Mutating a minibinder against Lepil_2175

The target, UPF0234 protein Lepil_2175 from Spirochaetia, possibly one domain of it: MAEYSFDVVYKVDEQELSNAINQTLKEASTRFDFRGATIEIEREKDGIHMASSDEMKLNQLIDMLQSKLVKREISLKAFKFGEFEKNISGRVKCKVTTQNGLSTEQCKTVTKLIKDSALKVTTRQQGDAVRVTGKSKDDLQAVMKMLRQSEIDFAVTFDNYR

The starting binder, a helical protein of 91 residues: MSPIDRLERLLRRYIRRQERRLSPEERASFRELAREAERYIARAKGGANPEEHQQRAIEVALALARRDPAARAEIRALRREFYEEEERRAR

Predicted structure:
């Protein structure tokens, strides 16, 4: 009997993220209270730059973006909104850290959760992912269910089924 | 009272409180996100895959309460109750 496996991973769907950003920019540009205001949402290598003319407007942009992410079924756990940084003019910016894979610490967290579950599987960190291997598809499904319901603060998806 | 009913009640209380504090402009964007949270709660109560919709509702609730540590703590406590209830049923 062959063993079965899957990977615990995370990569954001970049097209869906771009769509959410573009929808947010379009909505903000049509609002009267944003006329003449700074509206910046830019995807960068390791995150998203957000800025507006004041803290009230930046909070509104964040709410709009989060709504669009939710509607596109993008996990909000993949985004960490940093502290607001204000300049002399009152303009406010926020760096949003985006999750790209699992960090070594996140892989260790996943491994510990799986070990503590006592399910009959083994784990191996493979770069920015954790491979889970077992003899029972039911056990693999139980791992996925347990991870979906766990109290982790980062996003996971399951891929590379074998 | 089920954990999902308690989440709904907590969110309704929180939303009412925030709308009193927000400007009309801020309310528009806040309400849009709040409707997403309410949509997932409804799906969790009446649809297929209730656990998936519960997790999504919690994610949106935490985002809705990003500026309120006390509300976030209450939502996290309810999330633990969901997990404990699921673990108990699996035994």
């Amino acid at each position: 009997m062959a063993e079965y496996s899957f990977d615990v991973v995370y990569k954001v769907d970049e097209q869906e993220l771009s769509n959410a950003i573009n929808q947010t920019l379009k909505e903000a540009s049509t609002r009267f209270d944003f006329r003449g205001a700074t509206i910046e949402i830019e995807r960068e290598k390791d995150g998203i730059h957000m800025a507006s003319s004041d803290e009230m407007k930046l909070n509104q942009l964040i709410d709009m973006l989060q709504s669009k992410l939710v509607k596109r079924e993008i996990s909000l756990k993949a985004f960490k909104f940093g502290e607001f940084e204000k300049n002399i003019s009152g303009r406010v910016k926020c760096k949003v850290t985006t999750q790209n894979g699992l960090s070594t610490e996140q892989c260790k967290t996943v491994t510990k959760l799986i070990k503590d579950s006592a399910l009959k599987v083994t784990t191996r960190q493979q770069g920015d992912a954790v491979r889970v291997t077992g003899k029972s598809k039911d056990d693999l499904q139980a791992v996925m269910k347990m991870l979906r319901q766990s109290e982790i603060d980062f996003a996971v998806t399951f891929d590379n089924y074998r | 009272m089920s954990p999902i009913d308690r989440l709904e009640r907590l969110l309704r209380r929180y939303i009412r409180r925030q709308e009193r504090r927000l400007s009309p402009e801020e309310r528009a964007s806040f309400r849009e996100l709040a409707r997403e949270a309410e949509r997932y709660i409804a799906r969790a109560k009446g649809g297929a895959n209730p656990e998936e919709h519960q997790q999504r509702a919690i994610e949106v609730a935490l985002a809705l309460a990003r500026r309120d540590p006390a509300a976030r703590a209450e939502i996290r406590a309810l999330r633990r109750e969901f997990y404990e209830e699921e673990e108990r049923r699996a035994r």

The target site centres on a helical stretch from Met56 to Lys71, flanked by Arg31 and Asp33, by Ser75 to Lys77, and by Arg148 to Glu151. The binder meets it with helices 2, 3 and 4 and the loop after helix 3. All structures and binding outcomes here come from computation, not experiment. Each design mutates the incumbent, the best binder so far, and is compared with it.

1. What happens on changing glutamate 51 to serine, alanine 63 to valine and arginine 66 to alanine? Expected affinity falls sharply. The binder's loop residue Arg66 hydrogen-bonds to target Asn59, rests against Ile62 and forms a salt bridge with Asp63, while the other two positions only graze the target. Alanine cannot replace those polar bonds, a plausible cause, though the model finds no reliable placement for this design.

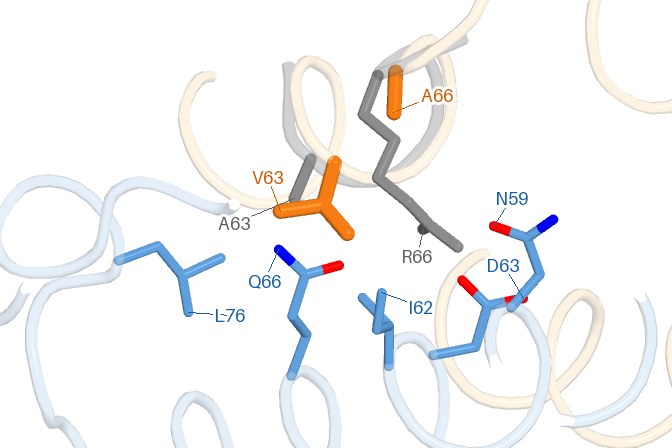
Arginine 66 to alanine and alanine 63 to valine, overlaid on the earlier pose near target Asn59, Ile62 and Asp63, with old side chains gray, new ones orange and target residues blue. Here and below, any dashes link polar atoms that lie close in one sampled model; the text counts only contacts that most of the models share.

2. How does helix 2 take glutamate 25 to alanine, glutamate 26 to phenylalanine and glutamate 32 to alanine? The mutations are expected to reduce affinity greatly. In the incumbent, Glu25 meets target Arg31 and Asp33, Glu26 lies against target Met56 and Gln60, and Glu32 pairs with target Lys68 and Lys71. Losing those charge pairs may matter, but the new pose is too uncertain to tell.

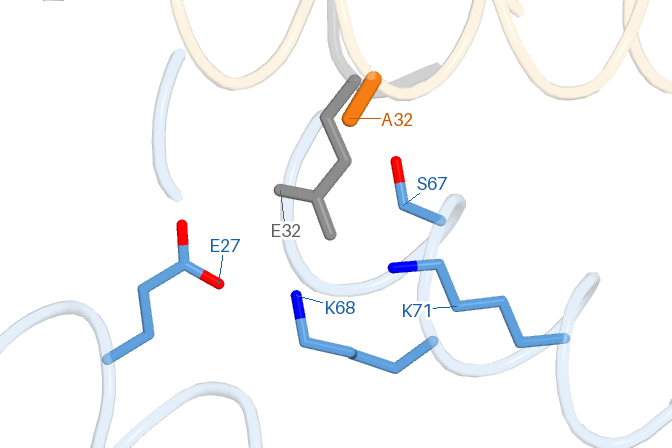
Glutamate 32 to alanine, overlaid on the earlier pose beside target Glu27, Ser67, Lys68 and Lys71.

3. What about glutamate 36 to phenylalanine, also in helix 2? This is expected to enhance affinity, and the design becomes the incumbent. Glu36 lies against target Val70 and Lys71; the ring keeps both and reaches Ser67 too. A broad nonpolar face probably suits valine and the carbon stem of lysine better than a carboxylate does. Elsewhere, binder Glu32 loses its salt bridge to target Lys71, while binder Arg67 and Arg80 gain bridges to target Glu55 and Glu151.

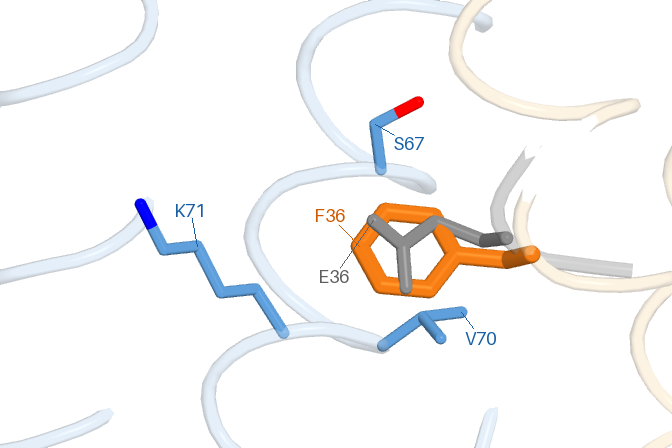
Glutamate 36 to phenylalanine, with target Ser67, Val70 and Lys71.

4. What follows from glutamate 51 to serine, alanine 63 to serine and arginine 66 to lysine? Predicted affinity drops steeply, and no trustworthy pose emerges. Lysine keeps the charge but lacks the flat, branched head with which Arg66 engages target Asn59 and Asp63. However, both designs that replace Arg66 also mutate Ala63 and remove Glu51, which here leans on target Gln149, so arginine's share is unknown.

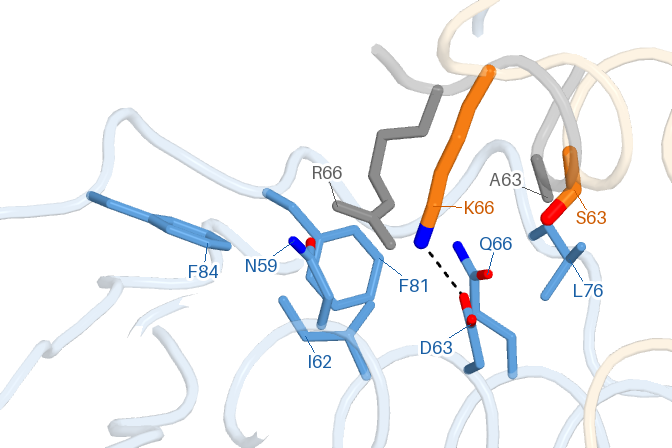
Arginine 66 to lysine and alanine 63 to serine, with target residues including Asn59, Asp63, Gln66 and Phe81.

5. Where do glutamate 32 to arginine, glutamate 59 to alanine and arginine 76 to glutamate lead? They are expected to reduce affinity severely. Arginine puts a positive charge where Glu32 pairs with target Lys68, and alanine cannot make Glu59's hydrogen bond from helix 3 to the backbone of target Leu76. Binder Arg76 only skims target Glu151. Either of the first two could be costly, but the complex cannot be modelled with confidence.

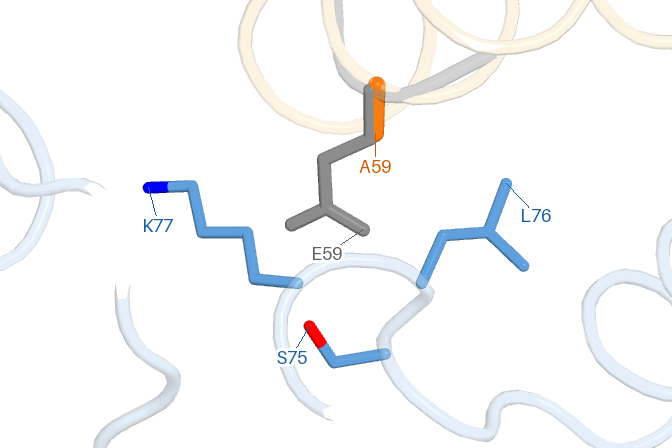
Glutamate 59 to alanine, overlaid on the earlier pose by target Ser75, Leu76 and Lys77.

6. Does glutamine 55 to glutamate, in helix 3, make a difference? Expected affinity is essentially unchanged, and the incumbent stays. Gln55 hydrogen-bonds to the backbone of target Arg148, whereas Glu55 forms a salt bridge with target Lys77. One polar interaction seems to pay for the other.

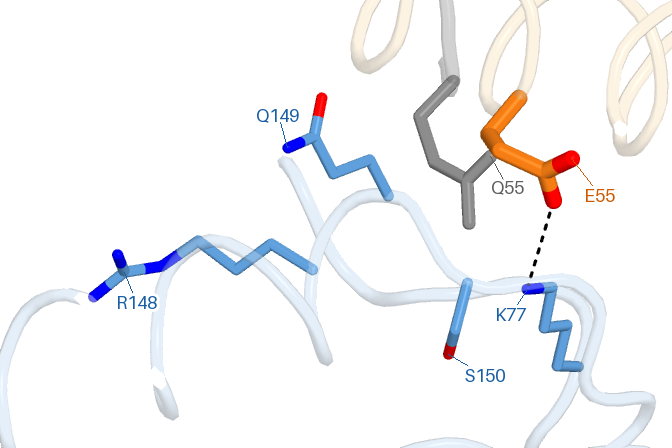
Glutamine 55 to glutamate, with target Lys77, Arg148, Gln149 and Ser150.

7. And arginine 80 to lysine, in helix 4? The prediction stays about level, so the mutation is not kept. Lysine still lies against target Glu151 but lacks arginine's salt bridge to it, suggesting that this bridge contributes little.

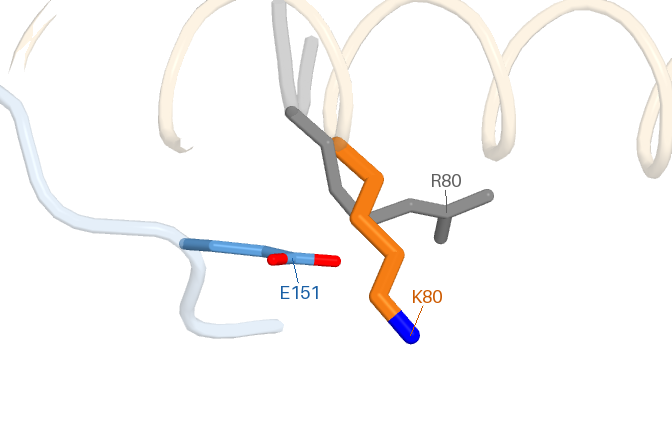
Arginine 80 to lysine, beside target Glu151.

8. What is the effect of glutamate 32 to glutamine, glutamate 51 to arginine and glutamate 59 to glutamine? Much weaker binding is expected. The glutamines preserve shape but remove the negative charges near target Lys68 and Lys77, and Arg51 reverses the charge beside target Gln149. A more positive binder may suit this lysine-rich surface poorly, although there is no dependable pose to check.

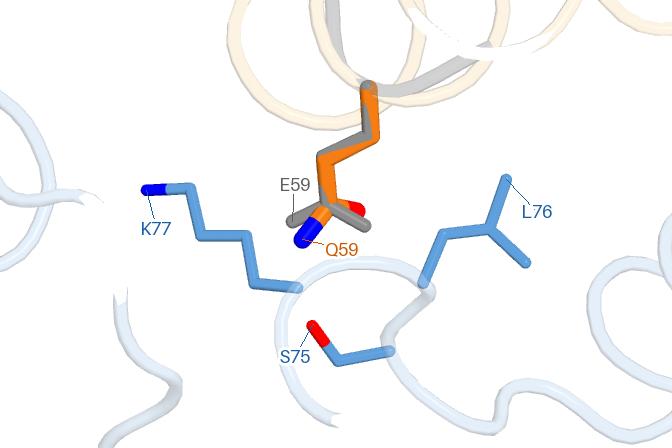
Glutamate 59 to glutamine, overlaid on the earlier pose near target Ser75, Leu76 and Lys77.

9. How does the binder fare with leucine 11 to valine, phenylalanine 36 to valine and phenylalanine 82 to methionine? The combination is expected to reduce affinity. Val36 still touches target Val70 and Lys71 but misses Ser67, which the ring reaches. The smaller side chain may explain the decline. Binder positions 11 and 82 have no lasting target contact before or after, yet could act through the fold.

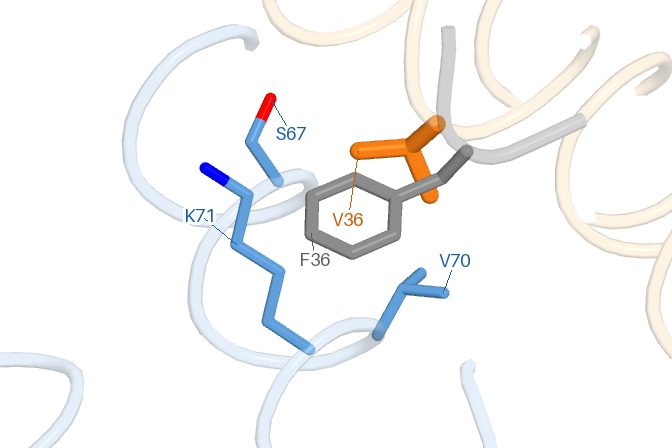
Phenylalanine 36 to valine, with target Ser67, Val70 and Lys71.

10. What comes of leucine 33 to phenylalanine, arginine 76 to lysine and arginine 80 to phenylalanine? A large loss of affinity is predicted. In helix 2, Phe33 keeps Leu33's contact with target Gln66 and reaches Leu76, but the backbone hydrogen bond to target Ser67 disappears. Both helix 4 positions lose touch with target Glu151. The ring at 33 may be too bulky, or helix 4 may miss its contact; this design cannot separate the two.

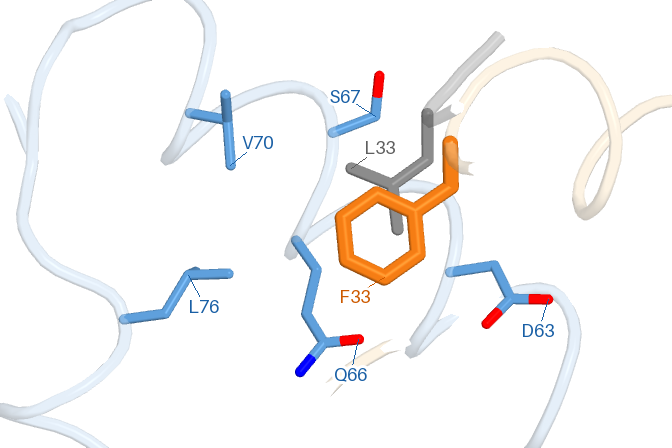
Leucine 33 to phenylalanine, among target Asp63, Gln66, Ser67, Val70 and Leu76.

11. What does glutamate 25 to serine do? It leaves expected affinity much as it is, and the incumbent stands. Serine retains the backbone hydrogen bond to target Arg31 and adds a hydrogen bond to target Asp33. Binder Arg80 meanwhile loses its salt bridge to target Glu151.

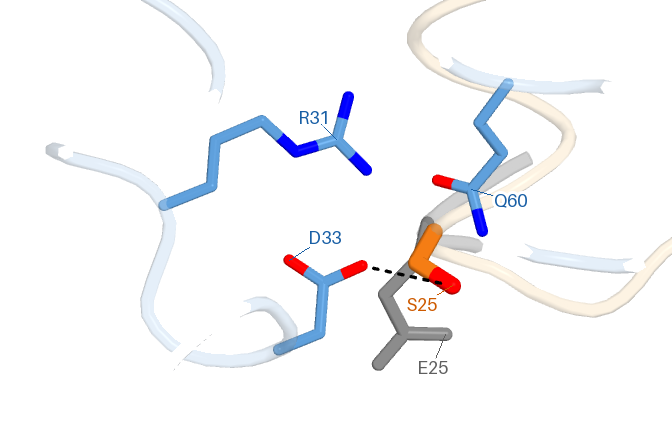
Glutamate 25 to serine, with target Arg31, Asp33 and Gln60.

12. How about glutamate 25 to threonine? No appreciable change in affinity is expected, so Glu25 remains. Threonine makes the same bonds to target Arg31 and Asp33 as serine, this time with no losses elsewhere. The extra hydrogen bond apparently buys little, perhaps because water serves that aspartate equally well.

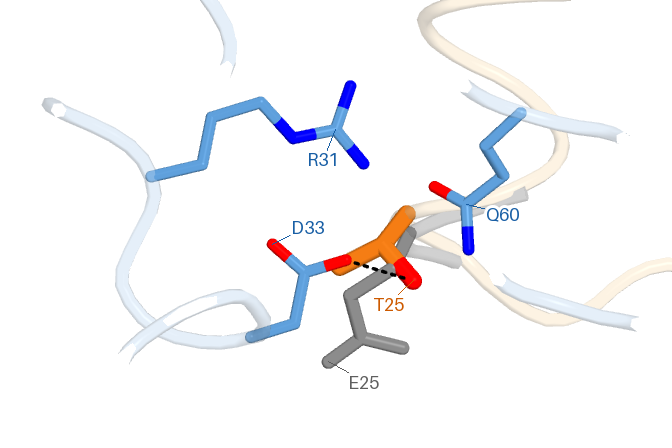
Glutamate 25 to threonine, with target Arg31, Asp33 and Gln60.

13. What results from glutamate 26 to arginine, phenylalanine 36 to isoleucine and glutamate 59 to aspartate? Together they are expected to reduce affinity drastically. Arg26 leaves target Met56 and forms a salt bridge with target Asp63, while Ile36 touches the same residues as the ring. The shorter Asp59 stays against target Lys77 but loses the bond to the Leu76 backbone, and binder Leu33 loses its bond to target Ser67. These losses may outweigh the new charge pair.

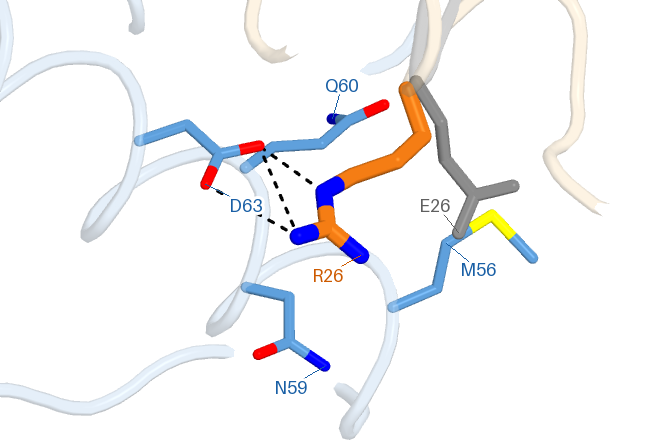
Glutamate 26 to arginine, with target Met56, Asn59, Gln60 and Asp63.

14. How do serine 29 to leucine, tyrosine 40 to methionine and alanine 63 to asparagine turn out? Expected affinity is far lower, and the model cannot settle on a pose. In the incumbent's helix 2, Ser29 hydrogen-bonds to target Arg31 beside Gln60, and Tyr40 covers target Val70. Ala63 just brushes target Gln66 and Leu76. Enlarging two small residues could crowd the interface, and methionine lacks tyrosine's flat face.

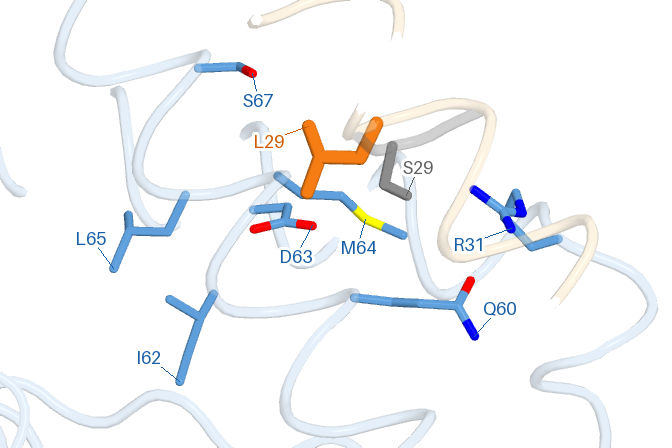
Serine 29 to leucine, overlaid on the earlier pose near target Arg31, Gln60, Asp63 and Met64.

15. What happens with tyrosine 40 to asparagine, tyrosine 83 to lysine and glutamate 86 to glutamine? These are expected to reduce affinity substantially. In helix 4, Lys83 reaches target Glu151 and Gln86 bonds to the backbone of target Gln149, where the old residues hardly engage. But Asn40 lets go of target Val70, and binder Phe36 slips off target Ser67. Thinner nonpolar cover along helix 2 is a likely cause.

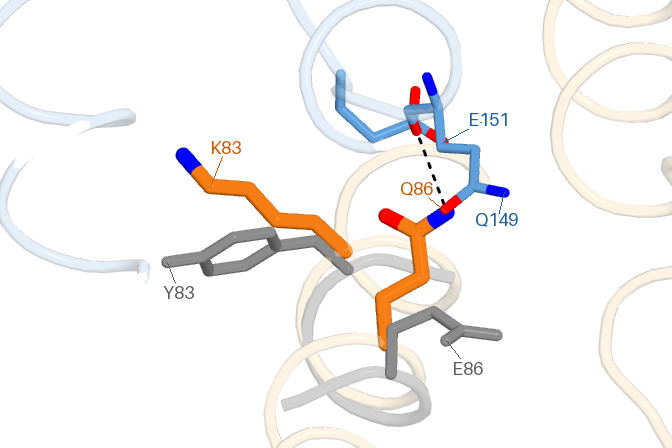
Glutamate 86 to glutamine and tyrosine 83 to lysine, with the old binder overlaid on the new pose by target Gln149 and Glu151.

16. What do alanine 28 to proline, tyrosine 40 to phenylalanine and glutamine 55 to glutamate bring? The design is expected to enhance affinity and takes over as incumbent, with all three mutations. Phe40 keeps a ring on target Val70, and Pro28, like alanine, only skims target Arg31. Glu55 gives up the bond to the target Arg148 backbone. Binder Glu59 now nestles against target Ser75 and Leu76 and also bonds to the Lys77 backbone, which may underlie the gain. Glu55 alone was neutral, but no single mutation can be credited.

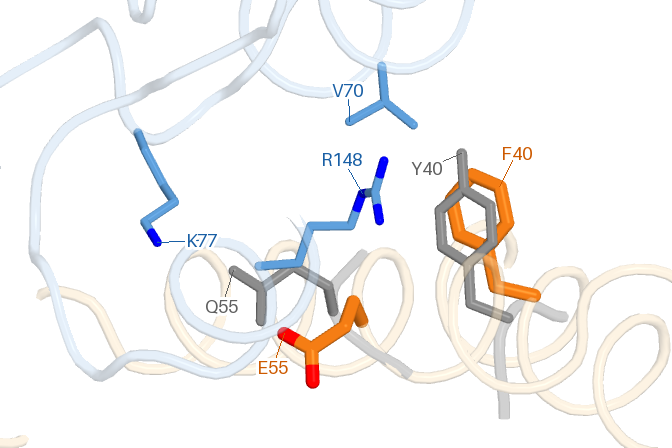
Glutamine 55 to glutamate and tyrosine 40 to phenylalanine, with target Val70, Lys77 and Arg148.

17. What is the effect of glutamate 26 to serine, valine 60 to tryptophan and tyrosine 83 to glutamate? Predicted affinity plunges, leaving no credible pose. Val60 in helix 3 sits against target Val70, where tryptophan may not fit. Serine shortens the side chain meeting target Met56 and Gln60, and glutamate removes the ring lying on target Gln149, so the cause stays open.

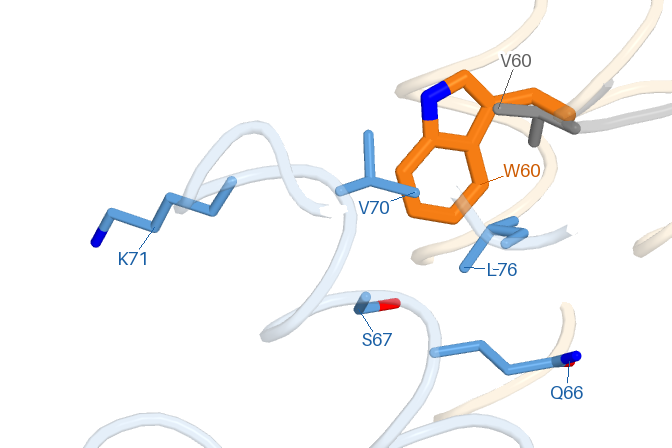
Valine 60 to tryptophan, overlaid on the earlier pose near target Gln66, Ser67, Val70, Lys71 and Leu76.

Design 16 is the best overall, with a confidently modelled interface and higher expected affinity than the start. It carries Pro28, Phe36, Phe40 and Glu55: MSPIDRLERLLRRYIRRQERRLSPEERPSFRELARFAERFIARAKGGANPEEHQERAIEVALALARRDPAARAEIRALRREFYEEEERRAR

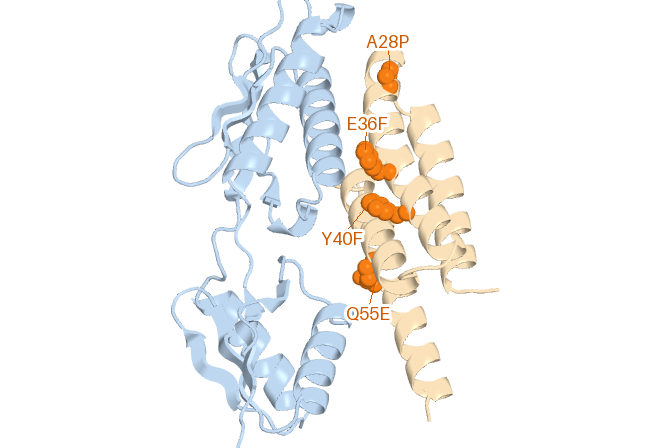
The final complex, with the target pale blue, the binder pale orange and side chains that differ from the start as orange spheres.

For this target, the predictions favor nonpolar cover around its Val70, supplied by aromatic rings at binder positions 36 and 40 and the compact Val60. Phe36 is the only mutation shown to help on its own.

Around that patch, they favor keeping binder Glu59 for the target backbone at Leu76 and Lys77, Glu32 for target Lys68, and Arg66 for target Asn59 and Asp63. Binder Leu33 against target Gln66 and Ser67, Glu26 against target Met56 and Gln60, and Glu51 at target Gln149 also belong to the interface. In helix 4, the untested Arg79 bonds to the target backbone from Arg148 to Ser150. Binder positions 25, 55 and 80 tolerate the polar swaps tried.

The predictions argue against giving up the rings, shortening or neutralizing Glu59, removing acidic groups that face the target's lysines, and adding bulk at binder positions 29, 33, 60 or 63. These warnings all come from combined mutations, so each remains an inference.